Mutating a minibinder against a Cellulomonas helicase domain protein

The target is a UvrD-like helicase C-terminal domain-containing protein from Cellulomonas sp. Leaf395.

Target sequence: MRILDVPYERAIGEADDMVDTLLEEGWLPGQIALLATGSRHQLQVELVDGAGHDGYWDGFFAGEEVFWAHVLGFKGLERTVVILAVNGFREIERARTLLYTGLSRARVLLVVVGPRAEIERIGGDGVRKRLERAQVV

Starting binder: NNESELNSPRAEAYLWFLIAEVYDAIMADDDEEVEEAVKDLLKDFPGLSDEVFVERYKEILREVGFSEKEIEEQSRVFLELLKKFRQ

Here is the predicted structure of the unmutated complex.
Amino acid sequence: MRILDVPYERAIGEADDMVDTLLEEGWLPGQIALLATGSRHQLQVELVDGAGHDGYWDGFFAGEEVFWAHVLGFKGLERTVVILAVNGFREIERARTLLYTGLSRARVLLVVVGPRAEIERIGGDGVRKRLERAQVV
Amino acid sequence: NNESELNSPRAEAYLWFLIAEVYDAIMADDDEEVEEAVKDLLKDFPGLSDEVFVERYKEILREVGFSEKEIEEQSRVFLELLKKFRQ
């Protein structure tokens, strides 16, 4: 697990930059999902609006594109690497459940991008202990 | 055919994704986004009943930790939106 400690408002942009870092490390686009806890990534919105659902999902199932979604939209799907962009929460009383859902999505590598202190406060001692063992980026 | 599409892993994942987008738009309190998300759902799954859509919406509400009382209230909100925008 990796942690990049940035404020909520920078989480999406820094997670997007992390995609390039992972590609340079040798990960393939089809191995990577970028999941947001708050507002969706603008590229996801643009792909769905411009290409429709077929264009968006063809990229996912072809294994050639990074998958961009809200964390709740990623059920029954698997990616080797997940970048979890903790860019806020729509409802604070649901934040812990959403955070736990996002933290469970990766098969091999999880990269958490967001405000570490807030993530630890929301997630509690279990999340704090996981982040203590994480590689700081 | 609809049964094949609904029973495939791809169709189930896409249905779930679209309903989660409706949930997110409702929670954002963004009326324009709600209308757009509901219309996309209805356009892409025109053969599915409101009962199927509401069933999946309830599953999302359970995953985010809504109580059974809250699930019934929020499901009625979603059902009204489906009826409103189906025309």

All structures and binding effects here are computed, and none has been tested by experiment.

1. What does Arg10Ala + Glu59Asn do to the binder? Its Arg10, in helix 2, lies against target Trp57 and Phe61 and forms a salt bridge with Asp58; its Glu59, in helix 4, has no lasting target contact. Computed binding goes down, and the mutant cannot be placed reliably. Losing arginine's reach and charge is the likelier cause, though the mutations are not tested separately.

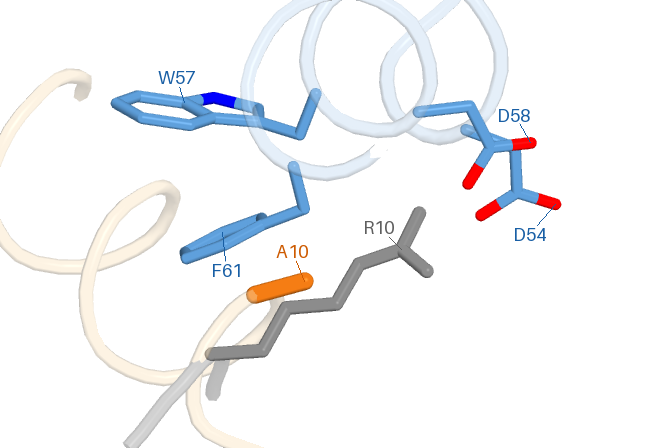
Arg10Ala near target Asp54, Trp57, Asp58 and Phe61, with the old side chain gray, the new one orange and target residues blue. In every panel, a dashed line is a polar contact in that particular model; the text counts only contacts that most of the models share.

2. How does Arg10Tyr + Met27Gln fare? Binder Arg10 meets the target's Trp57, Phe61 and Asp58, while Met27, farther along helix 2, only grazes target Arg90 and Glu91. This mutant ranks lower, with no dependable bound structure. A ring may be a poor substitute for a positive charge beside Asp58, but Gln27 could also contribute.

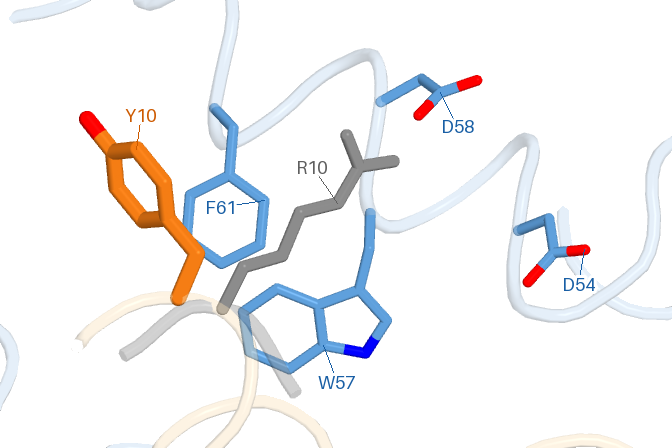
Arg10Tyr beside target Trp57, Asp58 and Phe61.

3. What happens with Trp16Phe + Phe66Tyr? Binder Trp16 hydrogen-bonds to the backbone of target Leu72 and rests on Gly73 and Lys75; Phe66, in a binder loop, leans on target Arg94. The result is a poorer predicted binder of uncertain placement. Phenylalanine lacks tryptophan's ring NH, a hydrogen-bond donor, which may explain part of the loss.

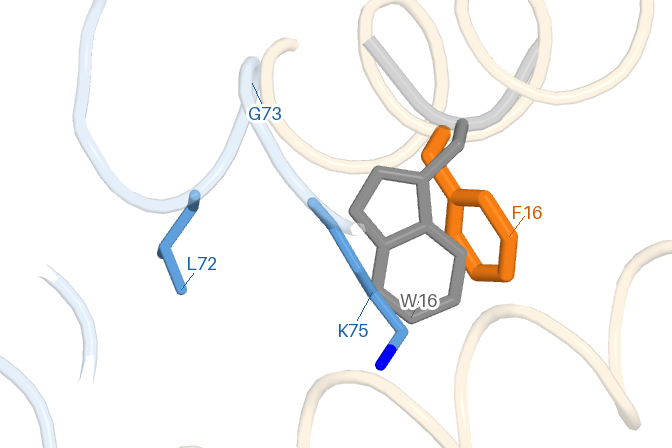
Trp16Phe with target Leu72, Gly73 and Lys75.

4. What about Arg10Asn + Phe17His? Both sit in binder helix 2 and touch target Trp57, with Arg10 also reaching Asp58 and Phe61, and Phe17 reaching Gln44 and Gly73. Computed binding falls, and no convincing complex emerges. Both replacements are smaller, so they may leave Trp57 poorly covered.

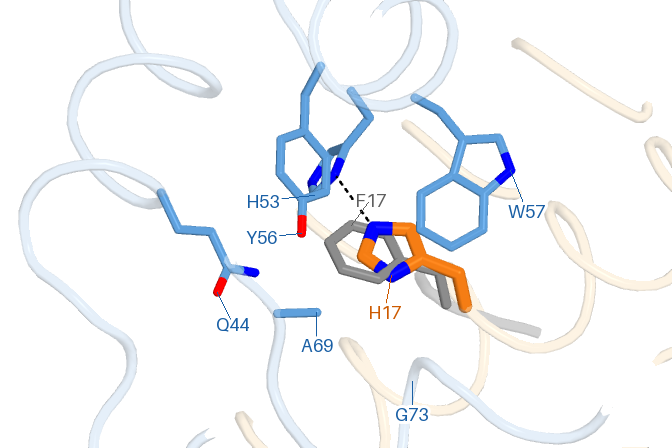
Phe17His near target Gln44, His53, Tyr56 and Trp57.

5. What does Phe66Asp do alone? The binder's loop phenylalanine lies against target Arg94. The mutant ranks about level with the parent sequence and is not kept. Asp66 forms a salt bridge with Arg94, and binder Tyr23 and Glu33 gain polar contacts. However, binder Glu70 loses its own bridge to Arg94 and Val64 leaves target Leu72, so gains and losses seem to cancel.

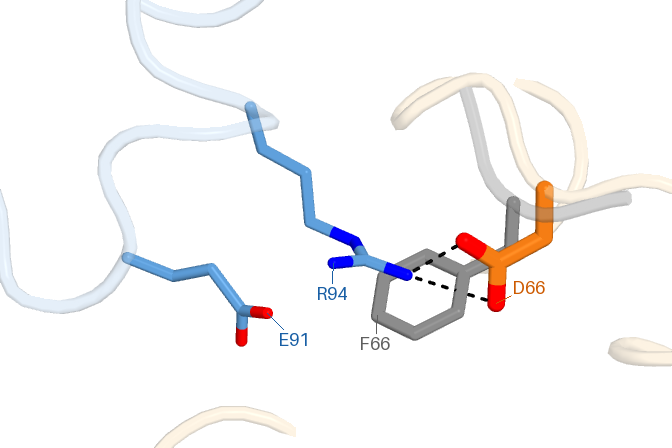
Phe66Asp with target Glu91 and Arg94.

6. How does Asp24Tyr + Phe66Gln compare? Binder Asp24, in helix 2, forms a salt bridge with target Arg90, and Phe66 touches target Arg94. It ranks lower, and its position on the target is unresolved. A rigid tyrosine ring might fit badly at position 24, although the effect of Gln66 cannot be separated out.

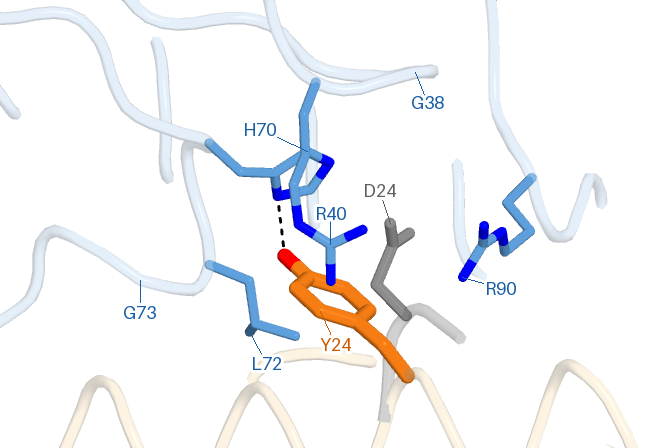
Asp24Tyr near target Arg40, His70, Leu72 and Arg90.

7. What comes of Phe17Tyr, which adds a hydroxyl? Binder Phe17 contacts the target's Gln44, Trp57 and Gly73. Computed binding goes up sharply, and this mutant becomes the parent sequence. Tyr17 hydrogen-bonds to target His53 and nestles against His53, Tyr56 and Trp57. Binder Asp40 also bonds to His53, while binder Tyr14 and Ile60 reach target Asp54 and Leu72. A large ring with a polar tip apparently suits this aromatic, partly polar patch and helps seat its neighbors.

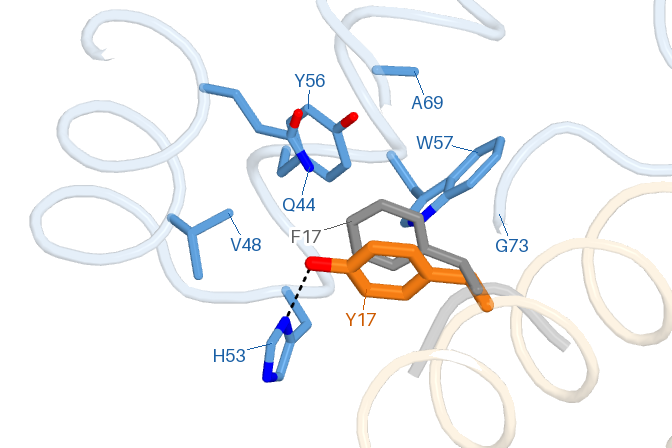
Phe17Tyr among target His53, Tyr56 and Trp57.

8. What is the effect of Tyr14Met + Glu70Arg? Binder Tyr14 lies across target His53, Asp54 and Trp57, and Glu70, in helix 5, pairs with target Arg94. The ranking hardly moves, so the parent sequence stays. Met14 covers the same residues, Arg70 finds no stable partner, and binder Tyr17 loses its hydrogen bond. New contacts from binder Pro9 to target Phe61 and binder Val64 to Arg94 may compensate.

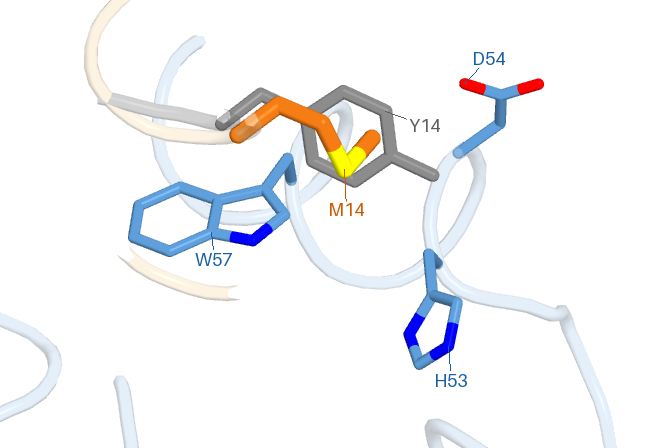
Tyr14Met against target His53, Asp54 and Trp57.

9. Does Asp44Glu make a difference? Binder Asp44, in helix 3, sits near the like charge of target Asp54. Computed binding is essentially unchanged, and the mutation is dropped. Glu44 makes no persistent target contact, suggesting that any repulsion here matters little.

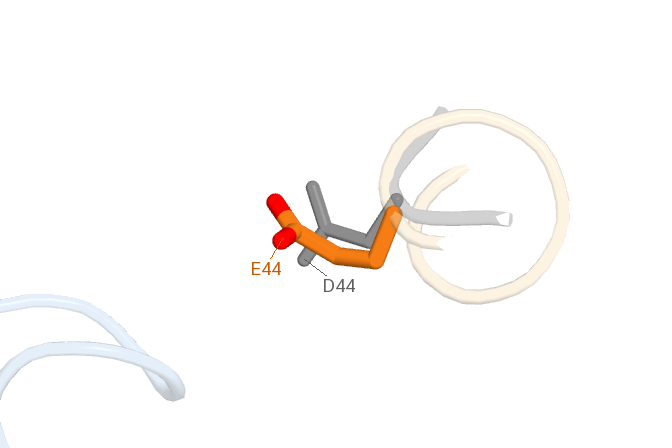
Asp44Glu, with no target residue close enough to be drawn.

10. What follows from Tyr14Phe + Tyr23Phe, which removes both hydroxyls? Binder Tyr14 touches target His53, Asp54 and Trp57; Tyr23, also in helix 2, rests on target Leu72 and hydrogen-bonds to Glu91. The mutant is a poorer predicted binder. Both rings stay in contact, but Phe14 no longer reaches Asp54, Phe23 cannot bond to Glu91, and binder Tyr17 loses its bond to His53. These losses may add up.

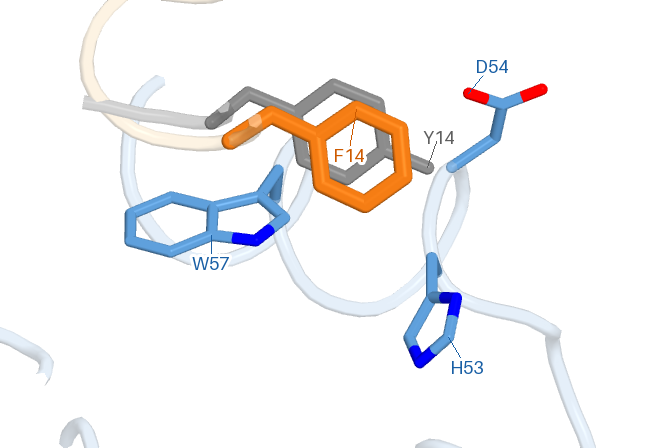
Tyr14Phe beside target His53, Asp54 and Trp57.

11. Where does Leu18Tyr + Glu70Arg rank? Binder Leu18, in helix 2, touches target His53, and Glu70 has its salt bridge to target Arg94. It falls below the parent sequence. Tyr18 hydrogen-bonds to His53, but binder Tyr17 and Asp40 stop doing so, and binder Tyr23 loses its bond to target Glu91. Arg70 again has no partner. Tyr18 may simply displace existing bonds, though it is never tried alone.

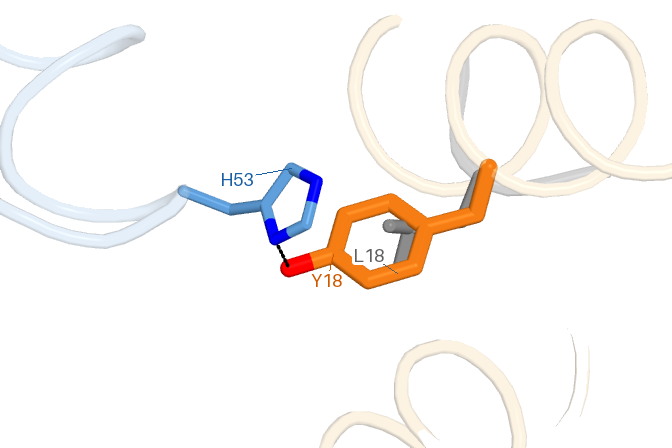
Leu18Tyr next to target His53.

12. What does Tyr17His + Phe66Tyr bring? Binder Tyr17 bonds to target His53 and contacts Tyr56 and Trp57, while Phe66 lies on target Arg94. Computed binding drops steeply, leaving no trustworthy model of the complex. Histidine is probably too short to fill tyrosine's place, although Tyr66 has also appeared in an earlier lower-ranking mutant.

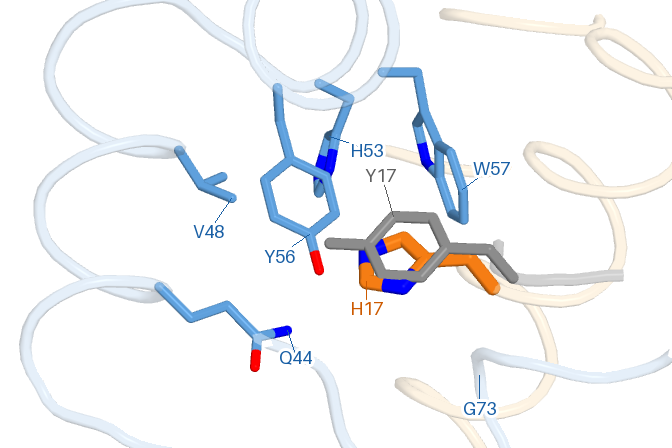
Tyr17His near target His53, Tyr56 and Trp57.

13. How does the binder respond to Ala13Gly + Trp16Met? Its Ala13, in helix 2, touches target Trp57 and Leu77; its Trp16 bonds to the target's Leu72 backbone and lies along Gly73 and Lys75. The mutant ranks far lower and cannot be positioned with confidence. Glycine tends to loosen helices, and methionine cannot donate tryptophan's hydrogen bond, so either could be responsible.

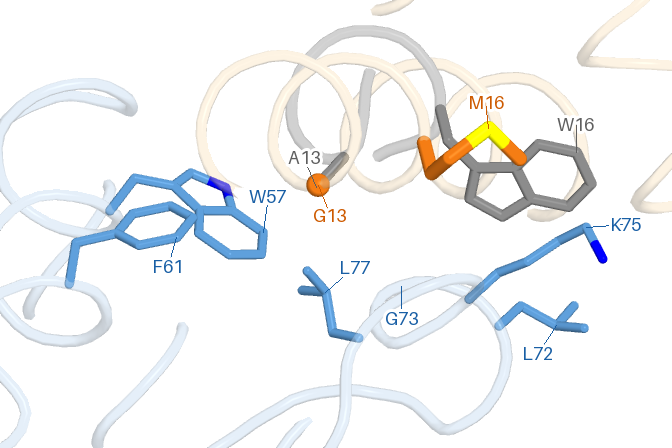
Ala13Gly + Trp16Met with target Trp57, Leu72, Lys75 and Leu77.

14. And Ala13Ile + Tyr23Met? Binder Ala13 meets target Trp57 and Leu77, while Tyr23 contacts target Leu72 and Glu91. Computed binding goes down. Ile13 adds contact with target Phe61, but Met23 has no stable hold, and binder Met27, Val64 and Gly65 lose target contacts. Removing Tyr23 may loosen that end of the interface, though isoleucine, which is less suited to helices, could share the blame.

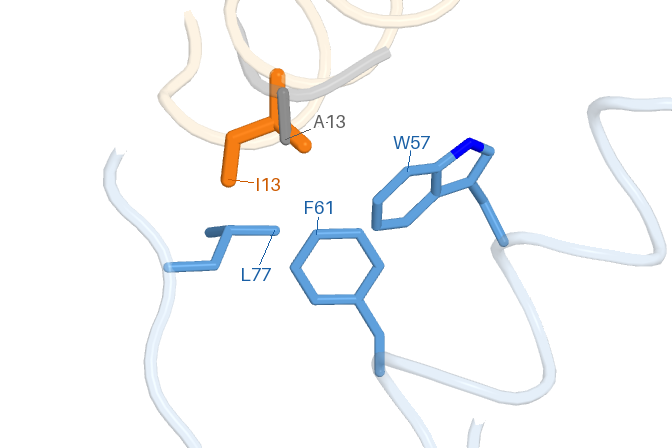
Ala13Ile against target Trp57, Phe61 and Leu77.

15. What does Tyr14Met + Met27Val yield? Binder Tyr14 covers target His53, Asp54 and Trp57, and Met27 touches target Glu91. This is a better predicted binder, and both mutations enter the parent sequence. The new side chains keep the same partners, and binder Tyr17 loses its hydrogen bond, so the contacts do not explain the gain. Neither mutation is tested alone.

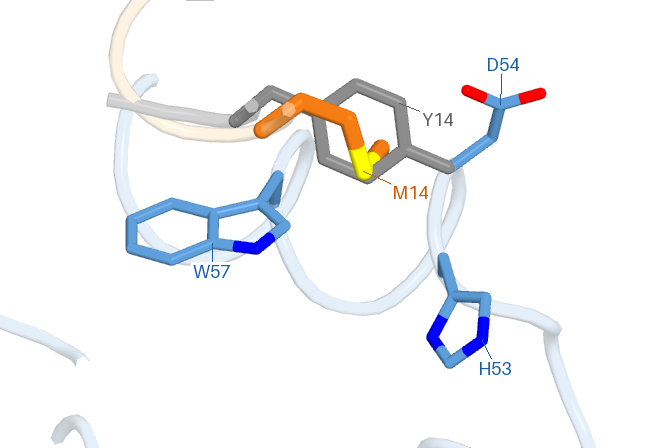
Tyr14Met with target His53, Asp54 and Trp57.

16. What happens with Ala13Leu + Asp24Leu? In the current parent sequence, Ala13 touches target Trp57 and Phe61, and Asp24 forms salt bridges with target Arg40 and Arg90. The mutant ranks higher, and both mutations are kept. Leu13 also reaches target Leu77, while Leu24 lies against target Arg40, His70 and Leu72 and bonds to Arg90 through the backbone. Binder Glu33 now pairs with Arg40, and Tyr17 regains its bond to target His53. Fuller nonpolar packing plausibly outweighs the lost charge pairs, though each leucine's share is unknown.

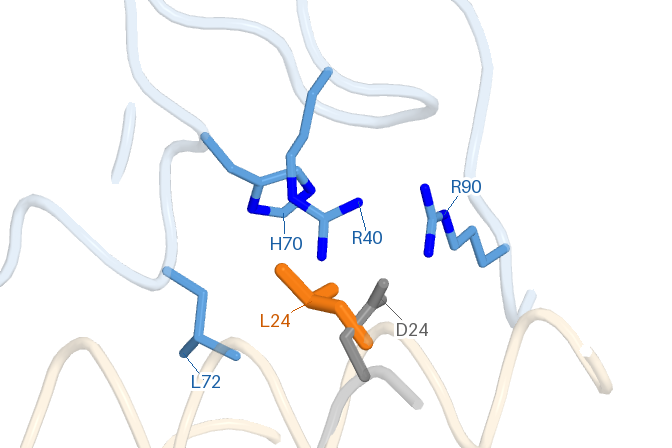
Asp24Leu among target Arg40, His70, Leu72 and Arg90.

The best design carries Ala13Leu + Tyr14Met + Phe17Tyr + Asp24Leu + Met27Val and is a far better predicted binder than the start.

Final binder: NNESELNSPRAELMLWYLIAEVYLAIVADDDEEVEEAVKDLLKDFPGLSDEVFVERYKEILREVGFSEKEIEEQSRVFLELLKKFRQ

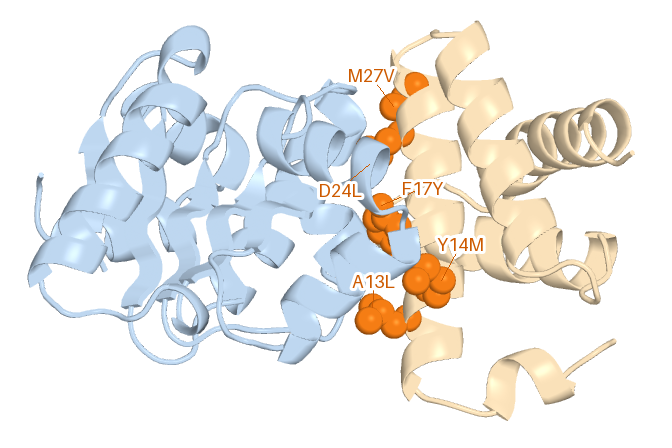
The final complex, with the target pale blue, the binder pale orange and side chains that differ from the start as orange spheres.

For this target, the predictions favor a binder whose helix 2 carries most of the interface. The clearest preference is tyrosine at binder position 17, against target His53, Tyr56 and Trp57, although its hydrogen bond is not present in every well-ranked design. Leucines at binder positions 13 and 24 cover the nonpolar surfaces around target Trp57 and Leu72, with methionine at 14 and valine at 27 alongside; these were gained only in pairs.

The models also favor keeping binder Arg10 for its positive charge near target Asp54 and Asp58, Trp16 for its bond to the target's Leu72 backbone, and Tyr23 to span target Leu72 and Glu91. Binder positions 44 and 66 each tolerate an acidic substitution without predicted gain. Judging from paired mutants, the changes to avoid are glycine at binder position 13, histidine at 17, tyrosine at 18 or 24, and replacing Arg10, Trp16 or Tyr23.